Interviewer: An isoleucine on a target strand meets three nanobody side chains at once. The target is an SH3 domain protein from Anaerococcus: MDIKIRQRTYRDEDNSFSPQLSYLIIEDTKMYSDKDKKSAVDNLDKGSIVKMIDPSDKDFALVDYNGNIGFVEKDVLKDF

The starting nanobody, numbered sequentially rather than by an antibody scheme, is: EVQLVESGGGLVQAGGSLRLSCVASGIDVSNNNLAWYRQPPGNERDWVATINDKLKFYADSVKGRFTVSRDNAKNTLYLQMNSLEPEDTATYYCWDIRRDIWGQGTLVTVSS

Structure prediction before any mutation:
């Protein structure tokens, strides 16, 4: 499935993320409704696994955690 | 088996509007997050819009012009596209995030 889909891949030093891949949350963090730290709507625990939806922003990624969609800070995401 | 079928694509002049449909079977759109992506000719597939319960999310390039919505009775996800630009030319896909299932796509061509 994923092999058939050409995805935007940002391979610069800061943003080597790909859509539709699963990522690990490496520190307890917040989920936001917007690309703004004032928009917190939920919490995510370290060890959570999320699906990447949109990695294009510099600081925030849009992800899906068990059907709960929101922005998370990219510095807590790690591929695995 | 889950299937997603996109429709509503076509040729439209810049400034025009189209509404895309993604009809789902095997899942309920009310209980599953679906997303719109697009693949411009010769380019990678980019995220466009997603709906989650009461929240709607849009790529910066389409905010204010596109609206994602769903009709649970018809089990259909919609993408209303207004003020279309030639850069919106792409094959538009519906994606089931949880199951990693894609539709076949519907082509939108925006001419100047």
């Amino acid at each position: 499935m994923d092999i058939k889909i050409r995805q935007r891949t940002y391979r610069d030093e800061d943003n080597s993320f790909s859509p539709q891949l699963s990522y690990l949350i490496i520190e307890d963090t917040k989920m936001y409704s917007d690309k703004d730290k004032k928009s917190a709507v939920d919490n995510l625990d370290k060890g959570s696994i999320v699906k990447m939806i949109d990695p294009s922003d510099k600081d925030f990624a849009l992800v899906d955690y068990n059907g709960n969609i929101g922005f998370v800070e990219k510095d807590v995401l790690k591929d695995f | 088996e889950v299937q997603l079928v996109e429709s509503g694509g076509g040729l439209v002049q810049a400034g025009g509007s189209l509404r895309l449909s993604c009809v789902a079977s095997g899942i309920d759109v009310s209980n599953n997050n679906l997303a719109w992506y697009r693949q411009p000719p010769g380019n990678e597939r980019d995220w466009v819009a997603t709906i989650n319960d009461k929240l709607k999310f849009y790529a910066d390039s389409v905010k204010g012009r596109f609206t994602v919505s769903r009709d649970n009775a018809k089990n259909t996800l919609y993408l209303q596209m207004n003020s279309l630009e030639p850069e919106d030319t792409a094959t538009y896909y519906c994606w089931d995030i949880r199951r990693d299932i894609w539709g076949q796509g519907t082509l939108v061509t925006v001419s100047s």

What is the evidence here?

Designer: Every structure and every effect on binding is computed, with nothing measured. That isoleucine, target Ile69, meets binder Asn33, Asn52 and Phe57. Each candidate is compared with the template, the best design so far.

Interviewer: Binder Ile51 in CDR2 grazes target Ile69, and Asp100 in CDR3 grazes target Lys51. What do I51F and D100I do?

Designer: They are computed to be unfavorable. Both new side chains make only marginal contact, the binder shifts, and its Asn33 loses a hydrogen bond to target Asp64, which may be the cost.

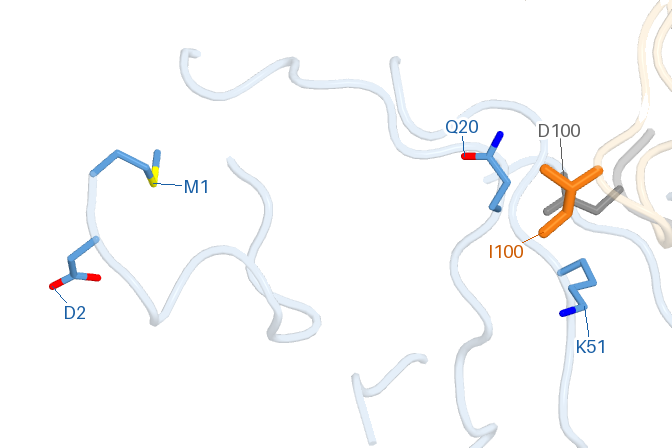
D100I, with the old side chain gray, the new one orange, and target Met1, Asp2, Gln20 and Lys51 blue. These views use one predicted model apiece and draw its polar contacts as dashes; only those that persist from model to model count as bonds in the text.

Interviewer: Phe57 in CDR2 rests against target Leu62, Ile69, Gly70 and Phe71. What about F57T with D100E?

Designer: That is computed to be strongly unfavorable, with no reliable placement of the binder. Threonine probably cannot cover this hydrophobic patch, though D100E may contribute.

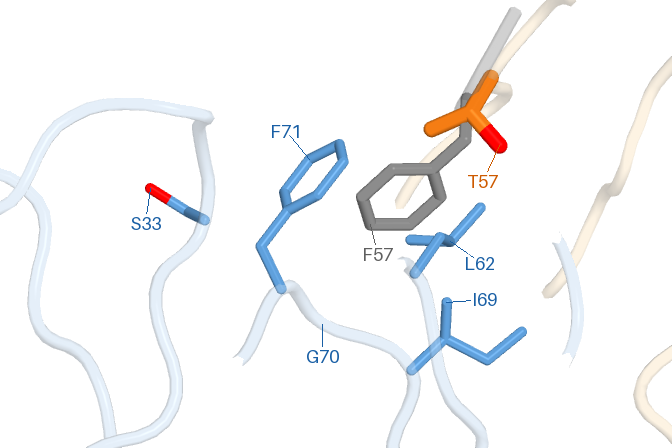
F57T beside target Leu62, Ile69 and Phe71.

Interviewer: Asn33 in CDR1 hydrogen-bonds to the target's Asp64 and Gly67 backbone. How does N33L fare?

Designer: It is computed to be unfavorable. Leucine lies against the same residues but cannot make those bonds. In the shifted pose, a new salt bridge from binder Arg98 to target Asp64 apparently fails to compensate.

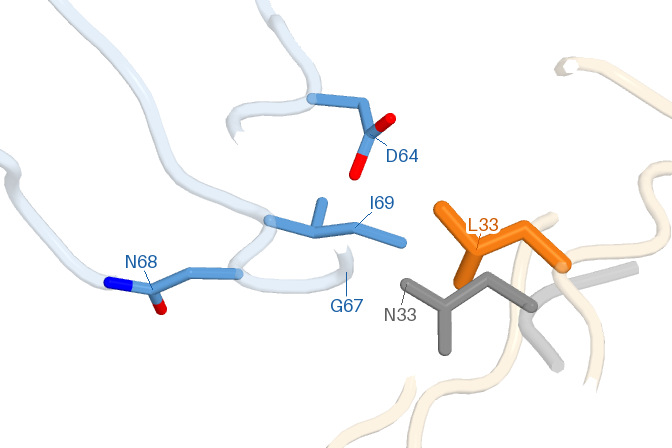
N33L near target Asp64, Gly67 and Ile69.

Interviewer: And F57Y with I97Y? Ile97 in CDR3 contacts target Lys51, Ile53 and Asp64.

Designer: The pair is computed to be very unfavorable, leaving the pose uncertain. An added hydroxyl at 57 or extra bulk at 97 could crowd the interface.

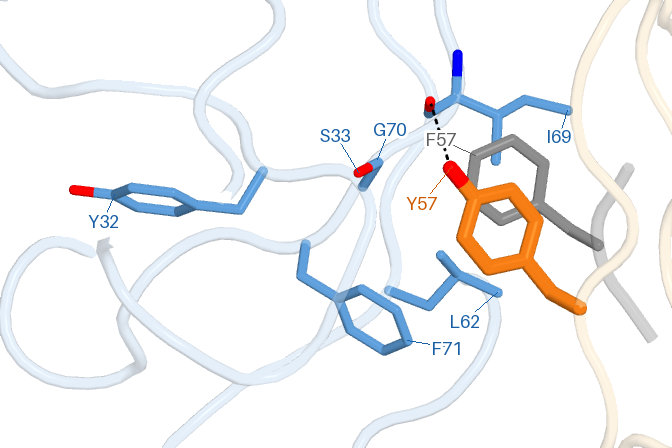
F57Y among target Tyr32, Leu62, Ile69 and Phe71.

Interviewer: Leu55 in CDR2 brushes target Ser33. What happens with L55I and F57V?

Designer: This candidate is computed to be strongly unfavorable, and no dependable complex emerges. Valine is hydrophobic but perhaps too small to replace the ring.

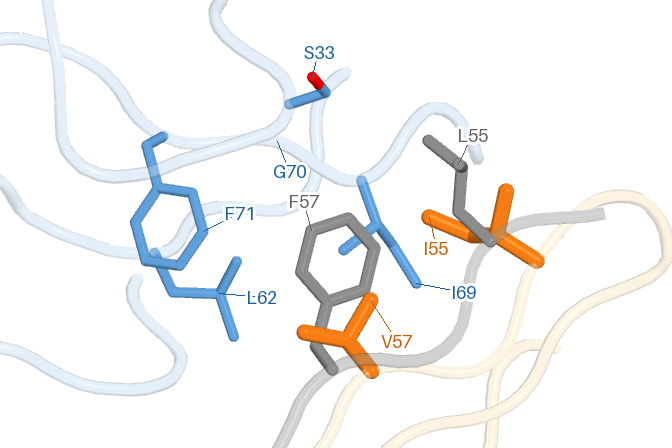
F57V and L55I with target Ser33, Leu62, Ile69 and Phe71.

Interviewer: Asn52 in CDR2 touches target Ile69, and Trp95 in CDR3 touches target Gln20. What about N52Y with W95L?

Designer: Together they are computed to be unfavorable. Tyrosine hydrogen-bonds to target Asn68 and leucine still meets Gln20, but the binder moves and its Trp102 leaves Gln20, possibly outweighing the gains.

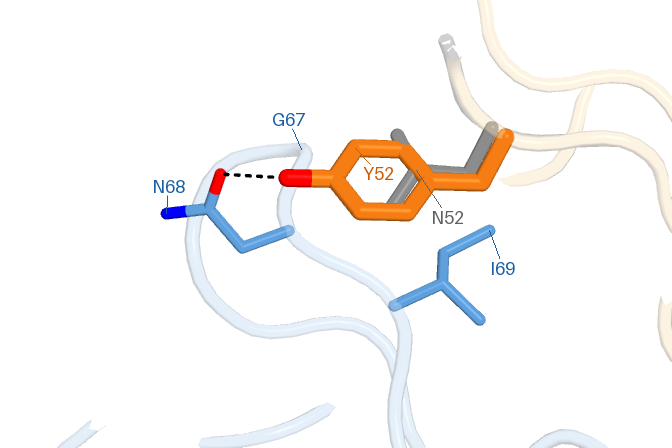
N52Y beside target Gly67, Asn68 and Ile69.

Interviewer: And W95Y alone, at that Gln20 contact?

Designer: It is computed to be favorable and becomes the template. Tyrosine keeps the contact, while binder Asp100 gains a salt bridge to target Lys51. The smaller ring may let CDR3 settle better.

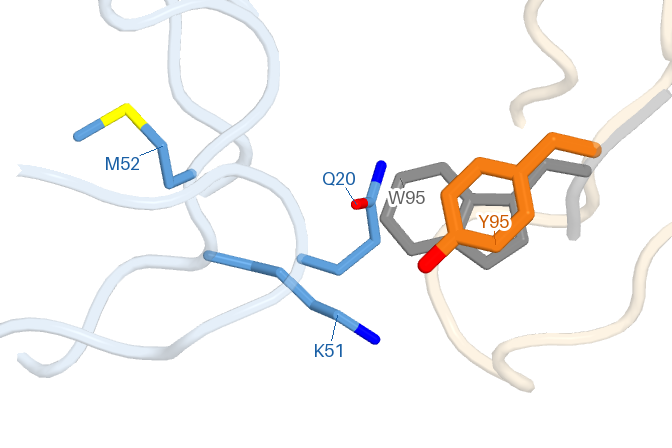
W95Y near target Gln20, Lys51 and Met52.

Interviewer: Binder Leu55 skims target Ser33 and Ile69, while its neighbor Lys56 has no stable partner. What do L55R and K56T do?

Designer: Computed to be favorable, both enter the template. Arginine lies against target Ser33 and Val41, threonine stays unengaged, and binder Asn52 gains a hydrogen bond to the target's Gly67 backbone. Arginine's reach may help, but its effect is not isolated.

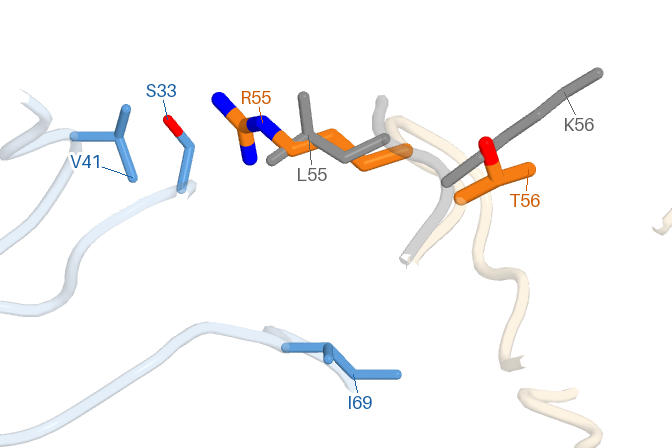
L55R and K56T with target Ser33, Val41 and Ile69.

Interviewer: What about N33K with D100L? Here binder Asn33 keeps both hydrogen bonds, while Asp100 only grazes target Gln20 and Lys51.

Designer: That is computed to be highly unfavorable, with no trustworthy pose. Lysine may be too long here, despite the acidic target Asp64 nearby.

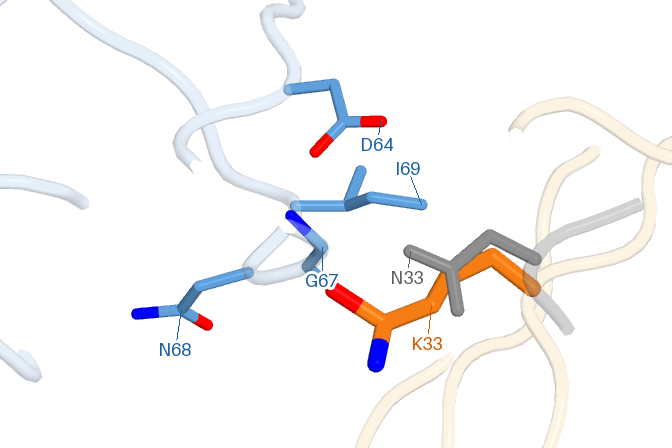
N33K beside target Asp64, Gly67 and Ile69.

Interviewer: Suppose N33S replaces that asparagine, and Y95W restores tryptophan against target Gln20?

Designer: The combination is computed to be unfavorable. Serine touches target Ile69 without either hydrogen bond, and tryptophan merely brushes target Met52. Either loss could matter.

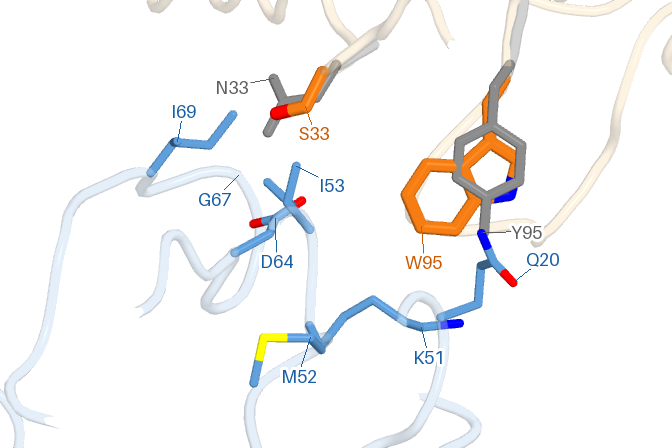
N33S and Y95W with target Gln20, Met52, Asp64 and Ile69.

Interviewer: Thr50 in CDR2 lightly touches target Ile53 and Ile69. How does T50I fare with N33Y?

Designer: It is computed to be strongly unfavorable. The binder cannot be placed reliably, perhaps because two larger side chains compete for space around Ile69.

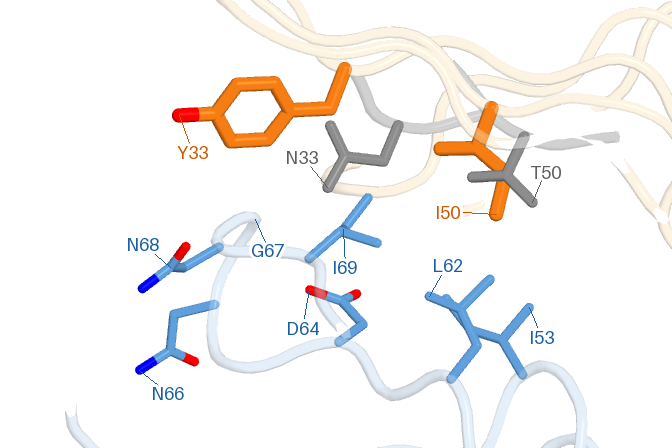
N33Y and T50I near target Ile53, Asp64 and Ile69.

Interviewer: And N33H with I97A? Binder Ile97 now has a backbone hydrogen bond to target Lys51 and contacts Ile53 and Asp64.

Designer: These are computed to be very unfavorable, with the pose unresolved. Alanine probably sacrifices packing, and histidine may fit poorly.

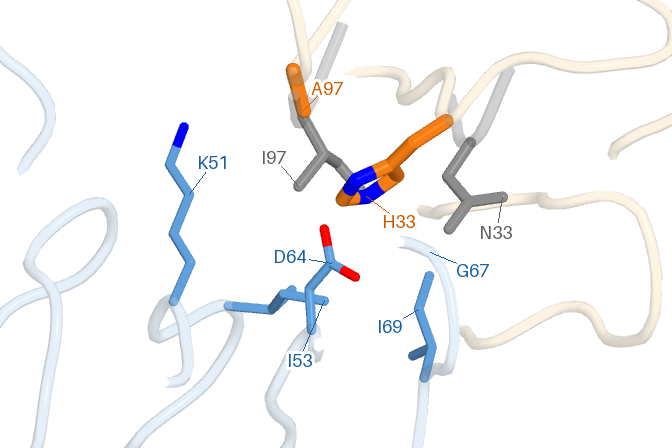
N33H and I97A with target Lys51, Ile53 and Asp64.

Interviewer: What about N33T and T50V, replacing the bonded asparagine and the lightly touching threonine?

Designer: The pair is computed to be favorable and is carried forward. Binder Thr33 makes only faint contacts, but Val50 sits against target Ile69. The pose shifts, and binder Arg55 leaves target Ser33 to hydrogen-bond with Asn68 and the Ile69 backbone. These gains plausibly outweigh the asparagine's lost bonds.

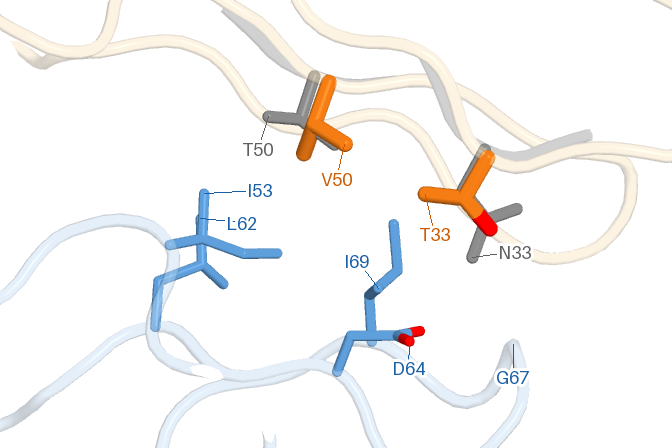
N33T and T50V beside target Ile53, Asp64 and Ile69.

Interviewer: Binder Asn52 bonds to the target's Gly67 backbone and touches Ile69. What does N52G do?

Designer: It is computed to be about neutral, so the template stays. Glycine scarcely reaches either residue, but binder Thr33 gains a hydrogen bond to target Asp64, possibly compensating.

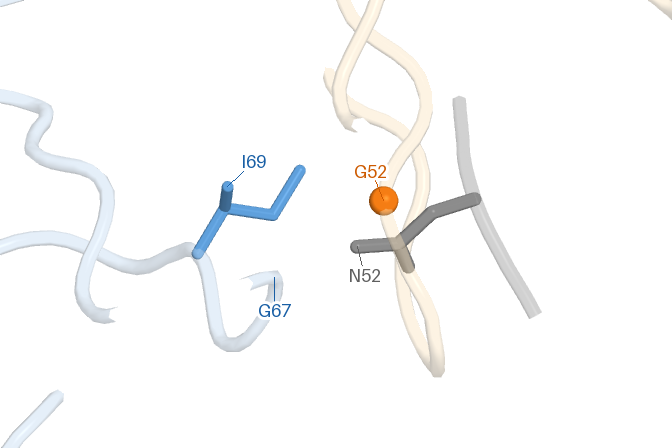
N52G near target Gly67 and Ile69.

Interviewer: And N52G with R99N? Arg99 in CDR3 has no lasting target contact.

Designer: The computed result is essentially unchanged, and neither is kept. Binder Asn99 is also unengaged, and the same exchange of hydrogen bonds seems to balance out.

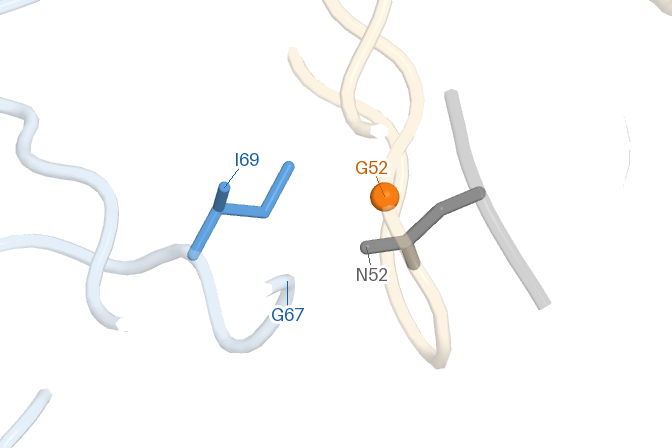
N52G with target Gly67 and Ile69.

Interviewer: Asp53 in CDR2 lacks a steady partner, and Arg98 in CDR3 grazes target Lys51. What about D53G with R98S?

Designer: They are computed to be unfavorable. The contacts hardly change and do not explain it.

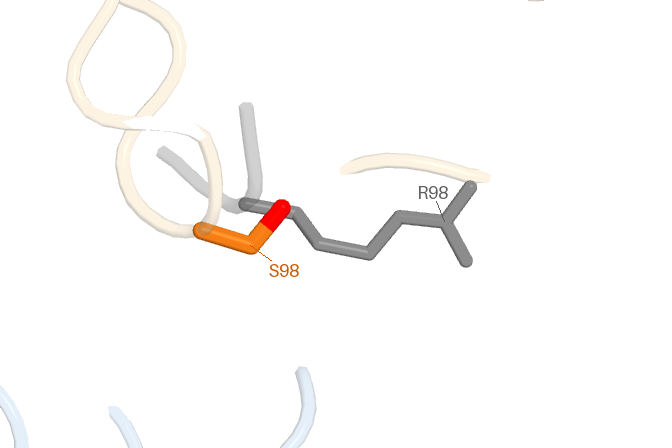
R98S, with no target residue close enough to draw.

Interviewer: Lys54 in CDR2 brushes target Gly67 and Asn68. How does K54S fare with N52G?

Designer: Computed to be roughly neutral, this candidate leaves the template standing. Serine has no stable contact, while binder Thr33 again bonds to target Asp64, perhaps offsetting the missing asparagine.

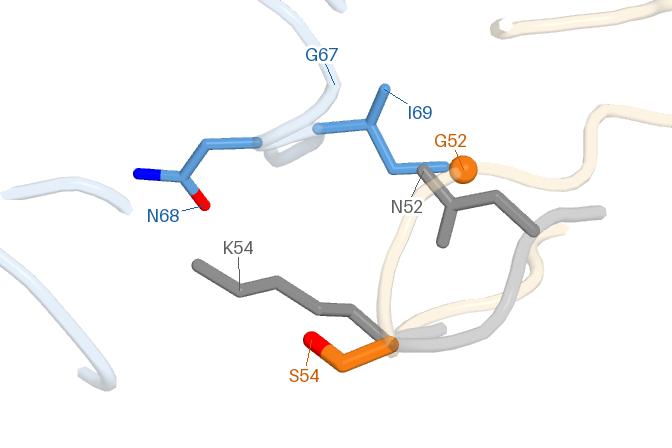
N52G and K54S beside target Gly67, Asn68 and Ile69.

Interviewer: Binder Val50 meets target Ile69, and binder Tyr95 meets target Gln20. What do V50L and Y95I do?

Designer: They are computed to be strongly unfavorable. Leucine reaches target Ile53 as well, but isoleucine loses Gln20, the pose moves, and binder Arg55 loses both hydrogen bonds and its contact with target Val41. Extra bulk at 50, the missing ring at 95, or both may be responsible.

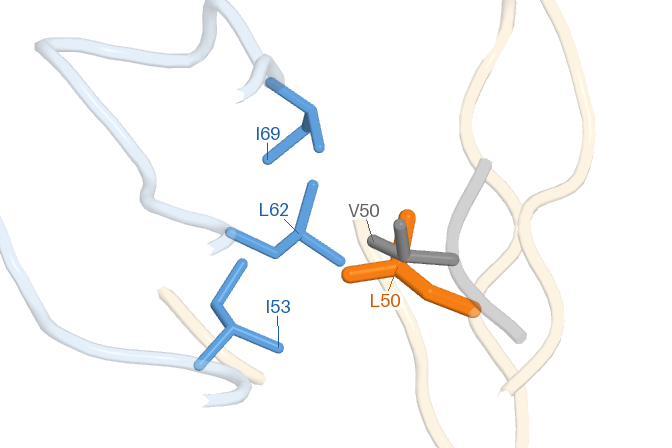
V50L near target Ile53, Leu62 and Ile69.

Interviewer: Which design is best overall?

Designer: The template carrying N33T, T50V, L55R, K56T and W95Y is computed to be far more favorable than the start, with a confidently predicted interface: EVQLVESGGGLVQAGGSLRLSCVASGIDVSNNTLAWYRQPPGNERDWVAVINDKRTFYADSVKGRFTVSRDNAKNTLYLQMNSLEPEDTATYYCYDIRRDIWGQGTLVTVSS

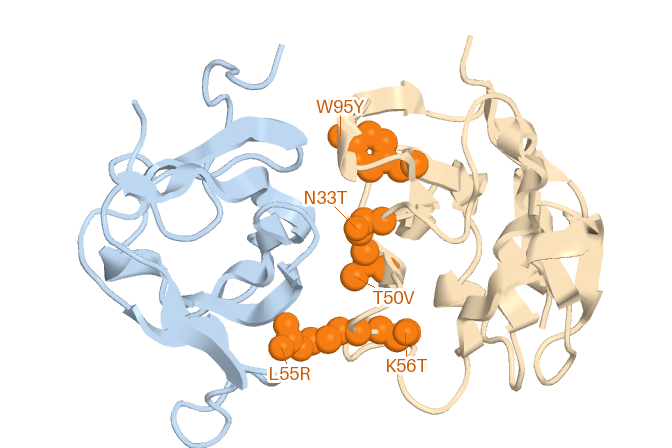
The final complex, with the target pale blue, the binder pale orange and the mutated side chains as orange spheres.

Interviewer: What does this target want from a binder?

Designer: The predictions favor hydrophobic cover over target Ile53, Leu62, Ile69 and Phe71, supplied by binder Trp47, Val50, Phe57 and Ile97. They favor tyrosine at 95, joining binder Tyr37 and Trp102 around target Gln20. Polar contacts complete the modelled interface: binder Arg55 bonds to target Asn68 and the Ile69 backbone, while binder Asp60 and Asp100 pair with target Lys35 and Lys51.

Position 33 appears to suit asparagine, or threonine alongside Val50, and 52 tolerates glycine. The predictions argue against large side chains at 33, anything bigger than valine at 50, aliphatic residues at 95, and replacing Phe57 or Ile97, although most of that evidence comes from paired mutations.